Biochemist: The target is nitrilotriacetate monooxygenase component B: MAAESLSPPDTAEATAPTPLRMRRVMGSFASGVTVVTGLGRDGAPAGFACQSFASVSLEPALVLFCADHRGRAWPRIRETGRFTVNILAADQTDLCGRFGSGRGRKYEDLDWEPSPWGTPSLPDVLSRVHAEVYDVHGGGDHDVVVGRVLALETVSDRPPMLFFRGGFDVGGPADALAVPDVWGWGDHWG

The starting nanobody, numbered sequentially along its chain, is: QVQLQESGGGLVQAGGSLRLSCTTSGFTFSPLLMSWFRQAPGEEREFVGAILGYDDKTYYADSVKGRFTISRDNAKNTFYLQMNSLKTEDTAVYYCAAQPPPPPSSRYGRPLDYWGQGTQVTVSS

Predicted structure:
């Protein structure tokens, strides 16, 4: 085996949980990309891009996402307590760009519809999860937000936008096999 | 205190039109959302449509798209449901609802909706 002598400082830095190391290592776990949308107290729409979305419970139906304390959209959405998780398709880089930076265009010249709860439904996404805040937990520099699902929509059947190793252009699986409809769903994995 | 009152219901022939009004009183705030729901006997309450308080953007259930229009007149504290091309399956008690903004001191909002008493719409064949 090709072994390489490492000095203690280099070895310690290679294993330390720095923010850079966290992003690098966690990036090997591919995720979807979402935009979490809602209304602020003034009724104006708010939203932010989010990759930390997961299913939590089937009964009751619960989901979660994590929101950075430095973000400006989550506090506004939290005030009203209802949100939509818009799950992005691979070709929706414009939506990702609009909501993925602090100075993105957000809703400027964007055609969107309110849900029955007033939360913004973004156009032509894969799916939408409409929810209300169920609980909020501290998670270091983030809030862990648990939502109770109010409604689910399947909107289109296109390849998902994936976030993998810091990149958004990974697209859907190029070598996808026939994956069972329930593969990766349920409690046996994990 | 805070009240919503529907009016304008009644009997109408299929293919006809009817306009419902929802007059609000006791509100010290602009609602985030104003909505219409309906409920037929023995069924659950069904969403019909909504209008945002911020920019008057509207949204409708598929069953009424193109036939129903929501609007409002802030000067009269009233919002409306214009129903055209009515069908017998539109027969229901129609309710208006409002979602106010939460108080500024709230840690986070638990949504609280105000409802009217309902107005009967009957569409005869």
């Amino acid at each position: 085996m090709a072994a390489e002598s490492l000095s203690p400082p280099d070895t310690a830095e290679a294993t330390a949980p720095t923010p850079l190391r966290m992003r690098r290592v966690m990036g090997s776990f591919a995720s979807g990309v979402t935009v979490v949308t809602g209304l602020g107290r003034d009724g104006a729409p708010a939203g932010f891009a989010c990759q930390s979305f997961a299913s939590v419970s089937l009964e009751p139906a619960l989901v979660l996402f994590c929101a950075d304390h430095r973000g400006r959209a989550w506090p506004r959405i939290r005030e009203t307590g209802r949100f939509t998780v818009n799950i992005l398709a691979a070709d929706q880089t414009d939506l990702c760009g609009r909501f993925g930076s602090g100075r993105g265009r957000k809703y400027e010249d964007l055609d969107w519809e309110p849900s029955p709860w007033g939360t913004p439904s973004l156009p032509d996404v894969l799916s939408r999860v409409h929810a209300e805040v169920y609980d909020v937990h501290g998670g270091g520099d983030h809030d862990v937000v648990v939502g109770r699902v109010l409604a689910l929509e399947t909107v289109s059947d296109r390849p998902p936008m994936l976030f993998f190793r810091g990149g958004f252009d990974v697209g859907g699986p190029a070598d996808a096999l026939a994956v069972p409809d329930v593969w990766g769903w349920g409690d046996h994995w994990g | 205190q805070v009240q919503l009152q529907e009016s304008g219901g009644g009997l109408v022939q299929a293919g006809g039109s009817l306009r419902l009004s929802c007059t609000t009183s006791g509100f010290t705030f602009s609602p985030l959302l104003m909505s219409w729901f309906r409920q037929a006997p023995g069924e659950e309450r069904e969403f019909v449509g909504a209008i945002l308080g911020y920019d008057d953007k509207t949204y409708y259930a598929d069953s009424v798209k193109g036939r129903f229009t929501i609007s409002r007149d802030n000067a009269k504290n009233t919002f409306y449901l214009q129903m055209n091309s009515l069908k017998t399956e539109d027969t229901a008690v129609y309710y208006c609802a409002a979602q106010p903004p939460p108080p500024p001191s709230s840690r986070y909002g638990r949504p609280l909706d105000y409802w009217g008493q309902g107005t009967q719409v009957t569409v005869s064949s």

How does it sit?

Structural biologist: CDR1 and CDR2 lie against the target's Trp112 to Gly118 stretch, with CDR2 also reaching Gly43 to Pro45. CDR3 spreads across target Arg41, Arg78 to Arg82, and Val133. All the structures and binding effects we discuss are computed, not measured.

Biochemist: The first trial changes binder leucine 33 to proline. What happens?

Structural biologist: Leu33, in CDR1, rests against target Trp117 and Gly118. Predicted binding is greatly reduced, and no reliable pose emerges. Proline may distort the loop while removing nonpolar contact.

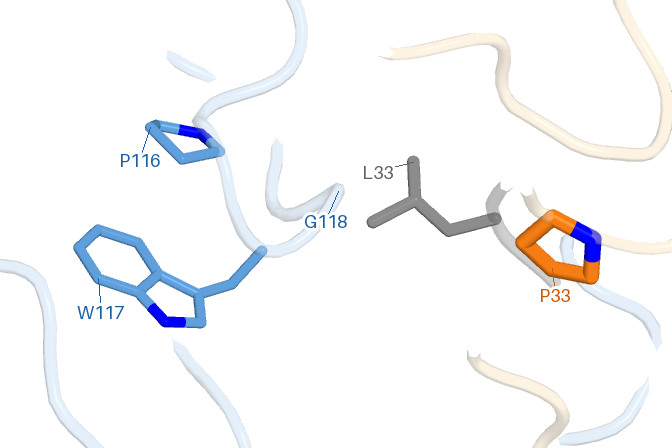
Leucine 33 to proline, overlaid on the parent pose near target Pro116 to Gly118, with the old side chain gray, the new orange and target residues blue. The close-ups each come from a single predicted structure, whose polar contacts are dashed; the discussion ignores those that don't recur across predictions.

Biochemist: And tyrosine 54 to aspartate?

Structural biologist: This CDR2 tyrosine covers target Gly43, Ala44 and Pro45. The change reduces predicted binding and leaves the placement uncertain. Aspartate gives up the ring and may be repelled by nearby target Asp42.

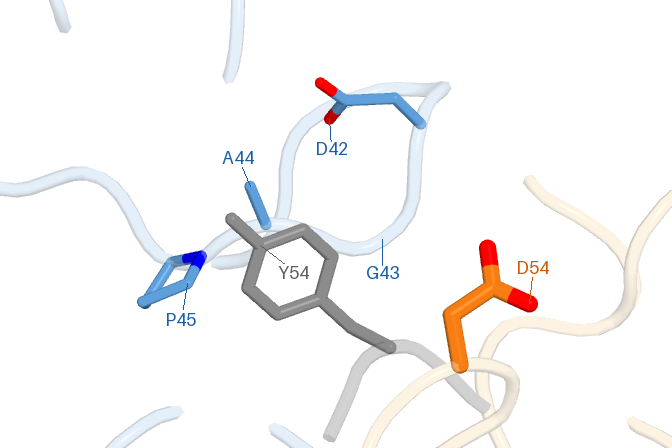
Tyrosine 54 to aspartate, overlaid on the parent pose beside target Asp42 to Pro45.

Biochemist: What about leucine 32 to tryptophan, leucine 33 to isoleucine and tyrosine 108 to phenylalanine together?

Structural biologist: In CDR1, Leu32 touches target Thr80, and Leu33 touches Trp117 and Gly118; CDR3's Tyr108 meets target Arg78 and Val133. Predicted binding is sharply reduced, with no dependable pose. Tryptophan could be too bulky, but no single change can be blamed.

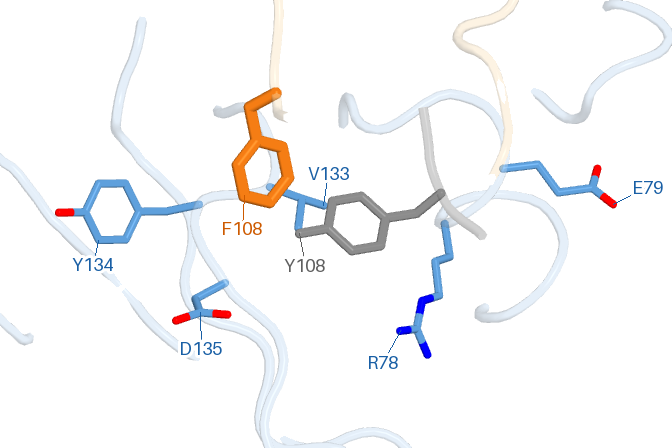
Tyrosine 108 to phenylalanine, overlaid on the parent pose near target Arg78 and Val133.

Biochemist: In CDR3, proline 101 to glutamine, proline 102 to asparagine and glycine 109 to histidine?

Structural biologist: Pro101 grazes target Arg41, while Pro102 hydrogen-bonds to it through the backbone and touches target Thr80. Gly109 bonds backbone to backbone with target Arg78. Here predicted binding is greatly reduced, and the model cannot place the nanobody confidently. Rigid prolines and a flexible glycine may shape the loop for those bonds.

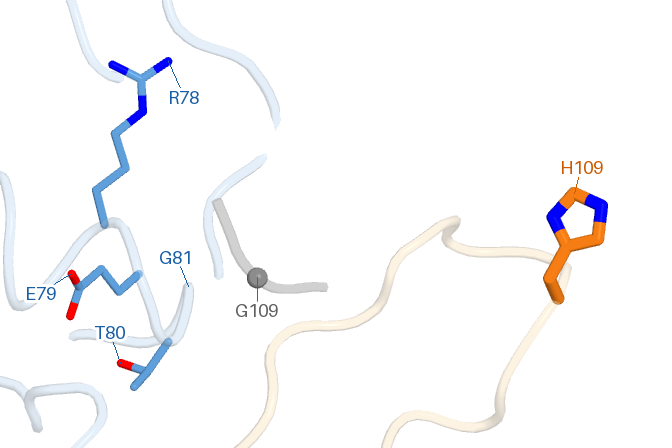
Glycine 109 to histidine, overlaid on the parent pose beside target Arg78 to Gly81.

Biochemist: Lysine 57 to isoleucine?

Structural biologist: Lys57, in CDR2, lies along target Trp112 and Pro114 and hydrogen-bonds to the Trp112 backbone. Predicted binding is strongly reduced, without a trustworthy pose. Isoleucine's side chain cannot donate that bond, which probably contributes.

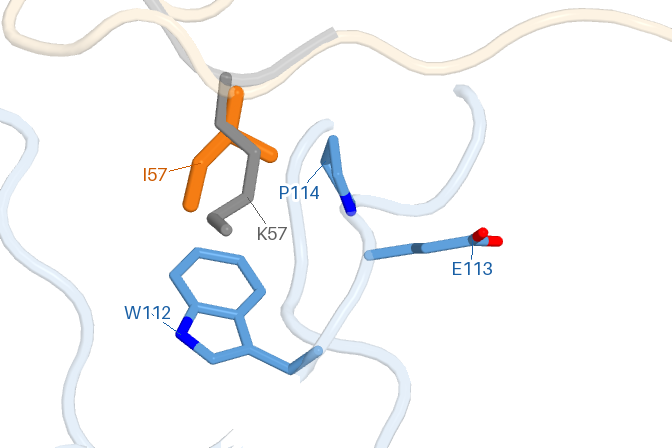
Lysine 57 to isoleucine, overlaid on the parent pose near target Trp112 to Pro114.

Biochemist: Tyrosine 54 to arginine?

Structural biologist: The tyrosine again starts against target Gly43 to Pro45. Predicted binding is greatly improved, and this becomes the parent sequence. Arg54 still touches target Gly43 and Ala44 and adds a salt bridge to Asp42. Charge complementarity would explain why arginine and aspartate have opposite effects here.

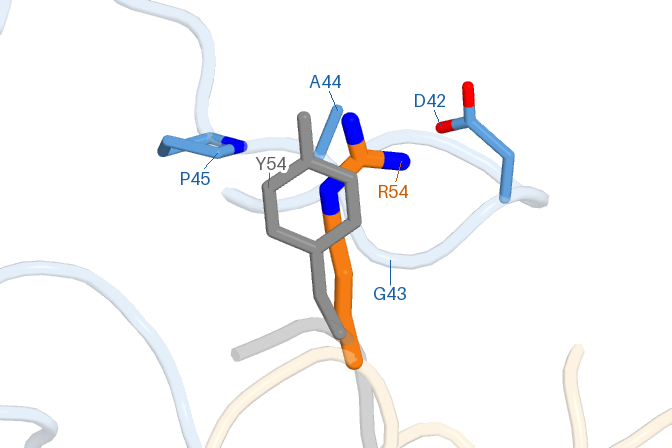
Tyrosine 54 to arginine, with target Asp42 to Pro45.

Biochemist: How about arginine 107 to lysine, proline 111 to alanine and aspartate 113 to phenylalanine?

Structural biologist: In this parent's CDR3, Arg107 makes a backbone hydrogen bond to target Arg78, Pro111 touches target Gly81 and Arg82, and Asp113 forms a salt bridge with that Arg82. Together the changes reduce predicted binding. Lys107 has no stable partner, and Ala111 and Phe113 only brush Arg82. Binder Tyr59 gains target Ser115, while binder Gln99 loses its bond to target Trp117. A looser hold on Arg82 is a plausible cause.

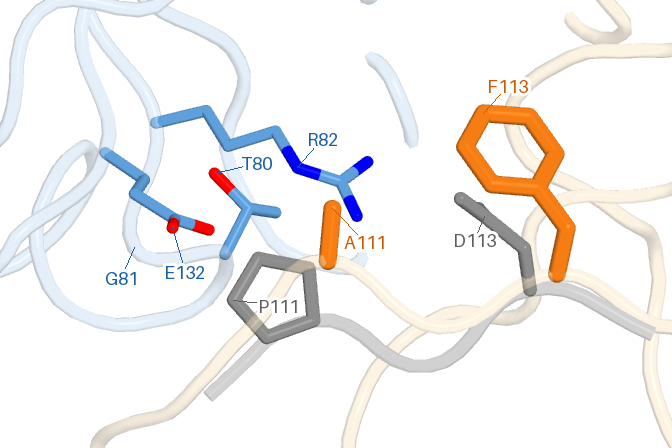
Proline 111 to alanine and aspartate 113 to phenylalanine, with target Thr80 to Arg82 and Glu132.

Biochemist: Proline 101 to leucine?

Structural biologist: Pro101 now sits against target Arg41. Predicted binding is much reduced. Leucine keeps that contact, but binder Pro102 and Pro104 lose theirs with Arg41, and a new salt bridge from binder Arg110 to target Glu132 does not compensate. The proline probably holds its neighbours in position.

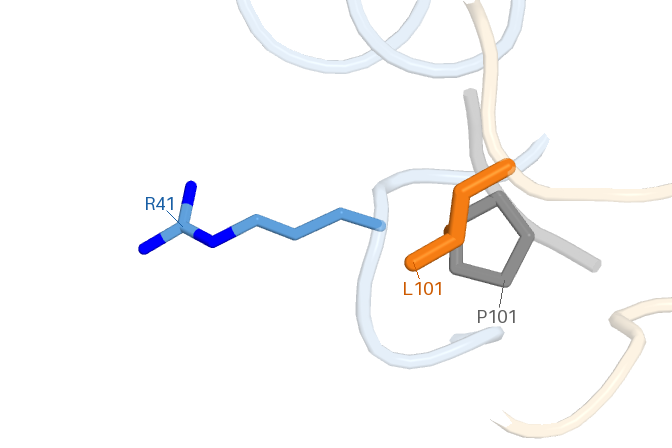
Proline 101 to leucine, with target Arg41.

Biochemist: Aspartate 113 to tryptophan?

Structural biologist: Asp113 pairs with target Arg82. Predicted binding is greatly reduced, and no convincing pose remains. Losing the charge pair and adding a large ring may both hurt.

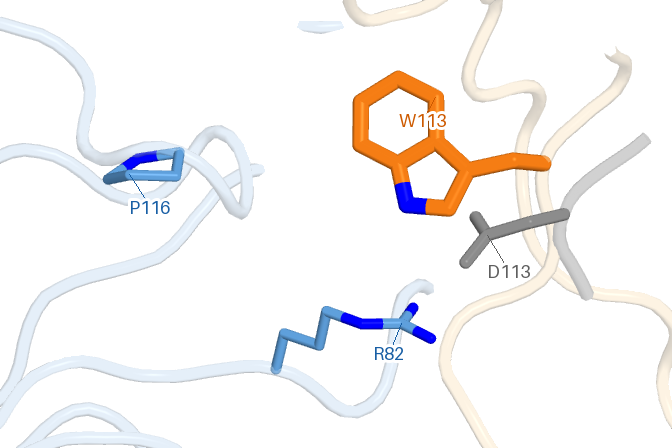
Aspartate 113 to tryptophan, with target Arg82 and Pro116.

Biochemist: Leucine 33 to histidine?

Structural biologist: Leu33 still contacts target Trp117 and Gly118. Histidine sharply reduces predicted binding, leaving the pose unresolved. Alongside the proline result, this suggests the site suits leucine's shape and nonpolar character.

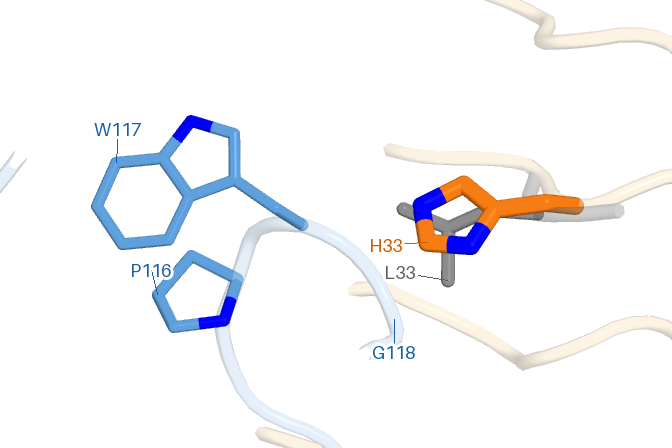
Leucine 33 to histidine, overlaid on the parent pose near target Pro116 to Gly118.

Biochemist: Tyrosine 59 to aspartate?

Structural biologist: CDR2's Tyr59 lies on target Pro114 and Pro116. Predicted binding is reduced. The nanobody adopts a different pose, in which Asp59 forms a salt bridge with target Arg41. Aromatic rings stack well on prolines, so tyrosine likely helps anchor the original arrangement.

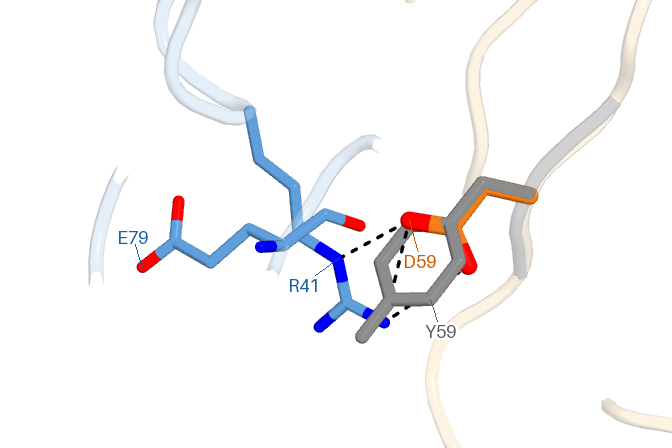
Tyrosine 59 to aspartate, with the old binder overlaid on the new pose near target Arg41 and Glu79.

Biochemist: Glutamine 99 to leucine?

Structural biologist: Gln99, in CDR3, hydrogen-bonds to the backbone of target Trp117. Predicted binding is improved, so leucine joins Arg54 in the parent sequence. Leu99 leans on target Arg82, perhaps suiting the nonpolar stem of that side chain. Binder Arg54 gains a bond to the target's Asp42 backbone, binder Arg110 pairs with target Glu132, and binder Leu33 shifts from target Trp117 to Pro116. These gains apparently outweigh the lost glutamine bond and lost contacts with target Gly81 and Gly118.

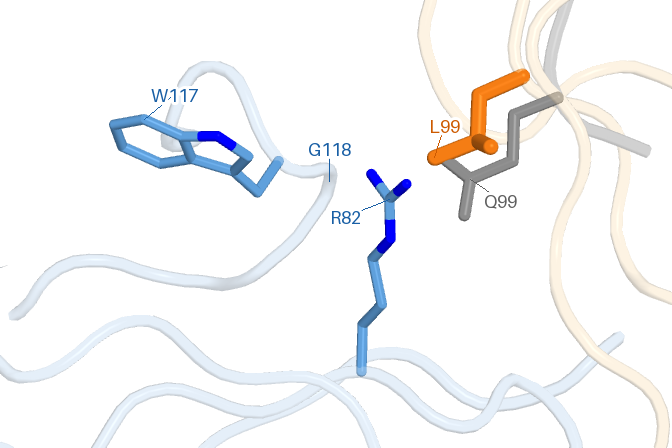
Glutamine 99 to leucine, with target Arg82, Trp117 and Gly118.

Biochemist: Aspartate 113 to phenylalanine, on this parent?

Structural biologist: Asp113 still has its salt bridge to target Arg82. Predicted binding is greatly reduced. Phe113 only skims target Pro116, so the charge pair seems to be given up for almost nothing.

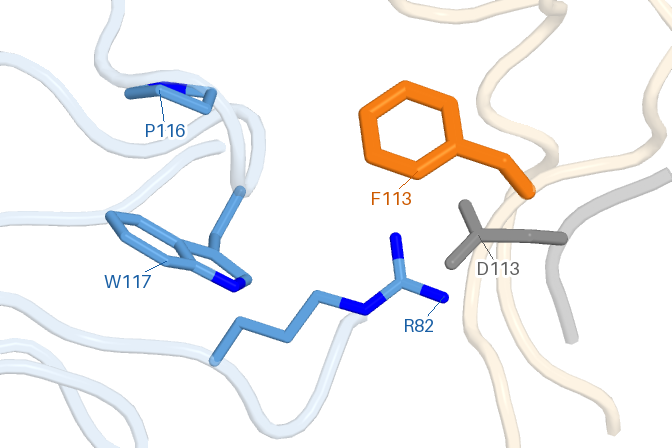
Aspartate 113 to phenylalanine, with target Arg82, Pro116 and Trp117.

Biochemist: And arginine 107 to lysine, proline 111 to alanine and aspartate 113 to phenylalanine, on the same parent?

Structural biologist: Here Arg107 has no lasting contact, while Pro111 touches target Arg82 and Asp113 pairs with it. Predicted binding is improved, and all three enter the parent sequence. Lys107 makes a backbone bond to target Arg78, a salt bridge with Asp135 and contact with Val136. Ala111's backbone bonds to target Thr80 and Arg82, and Phe113 rests on Arg82. Binder Tyr108 gains target Asp135, although the Glu132 bridge and Leu33's contacts with target Pro116 and Gly118 go.

Alanine has the backbone NH that proline lacks, which may let the loop settle closer. The same trio reduces predicted binding with Gln99, so its benefit appears to depend on Leu99.

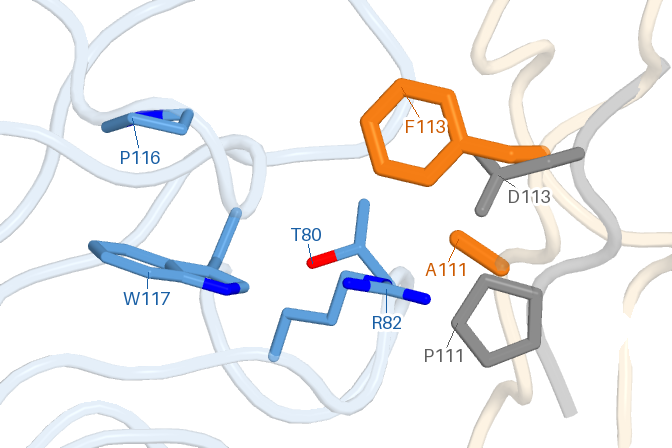
Proline 111 to alanine and aspartate 113 to phenylalanine, with target Thr80, Arg82, Pro116 and Trp117.

Biochemist: Arginine 54 to tyrosine, leucine 99 to tyrosine and proline 102 to valine?

Structural biologist: Arg54 engages target Asp42 to Ala44, Leu99 touches target Arg82, and Pro102 meets target Arg41 and Thr80. Predicted binding is heavily reduced, with no clear pose. Losing the Asp42 salt bridge probably contributes, though the other changes may too.

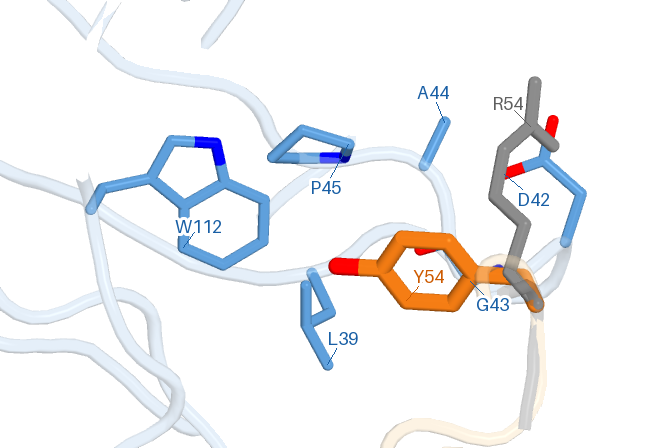
Arginine 54 to tyrosine, overlaid on the parent pose near target Leu39, Asp42 to Pro45 and Trp112.

Biochemist: Leucine 32 to isoleucine, leucine 52 to phenylalanine and lysine 107 to serine?

Structural biologist: Leu32 touches target Arg41 and Thr80, CDR2's Leu52 touches target Trp112 and Pro114, and Lys107 engages target Arg78, Asp135 and Val136. This trial reduces predicted binding. Ile32 moves to target Leu39 and Gly43, Phe52 adds Leu39, and Ser107 keeps only the backbone bond. Binder Arg54 and Lys57 lose their bonds to the target backbone. The extra packing seemingly cannot replace the polar contacts.

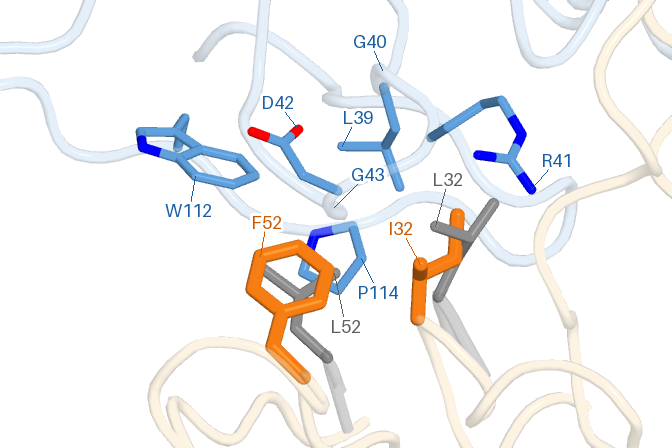
Leucine 32 to isoleucine and leucine 52 to phenylalanine, with target Leu39 to Gly43, Trp112 and Pro114.

Biochemist: Proline 104 to glutamine?

Structural biologist: Pro104, in CDR3, touches target Arg41. Predicted binding is essentially unchanged, and the parent sequence keeps proline. Glutamine makes the same contact, suggesting the ring is dispensable here.

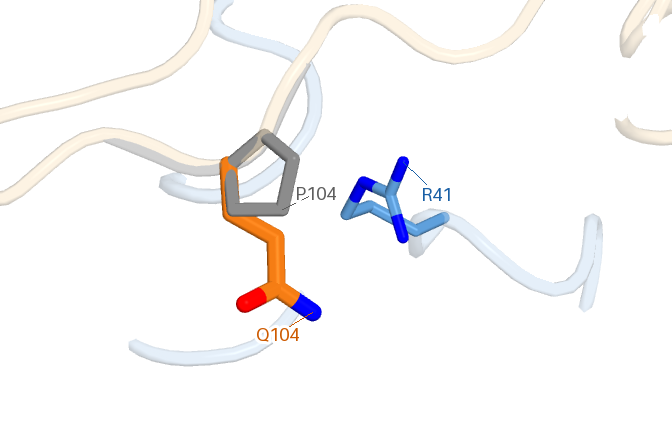
Proline 104 to glutamine, with target Arg41.

Biochemist: Which design is best overall?

Structural biologist: The one carrying Arg54, Leu99, Lys107, Ala111 and Phe113, with a confidently modelled interface and predicted binding greatly improved over the start: QVQLQESGGGLVQAGGSLRLSCTTSGFTFSPLLMSWFRQAPGEEREFVGAILGRDDKTYYADSVKGRFTISRDNAKNTFYLQMNSLKTEDTAVYYCAALPPPPPSSKYGRALFYWGQGTQVTVSS

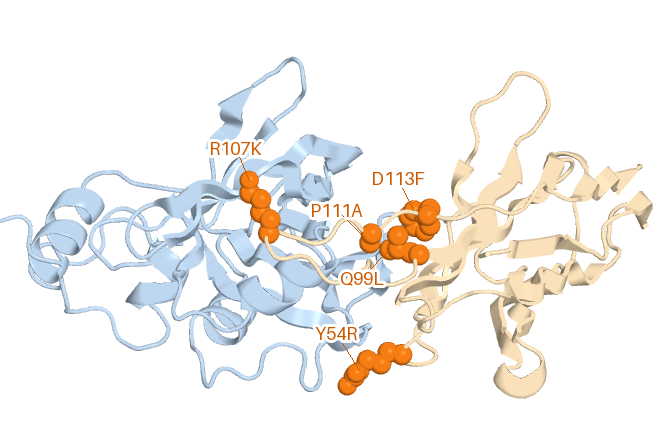
The whole final complex, with the target pale blue, the binder pale orange and side chains that differ from the start as orange spheres.

Biochemist: What does this target want from a binder?

Structural biologist: The predictions favor positive side chains at binder positions 54 and 107, facing target Asp42 and Asp135, though Lys107 is never tested alone. Along target Trp112 to Pro116, they favor keeping the binder's nonpolar Leu33, hydrogen-bonding Lys57 and aromatic Tyr59. Around target Thr80 and Arg82, they favor binder Leu99 with a small Ala111 and an aromatic Phe113 as a set. CDR3 also holds target Arg41 and Arg78 through its backbone, which argues for retaining binder Pro101, Pro102 and Gly109, while position 104 tolerates glutamine.

They disfavor aspartate at binder position 54 or 59, proline or histidine at 33, isoleucine at 57, leucine at 101, and an aromatic ring at 113 without the accompanying changes.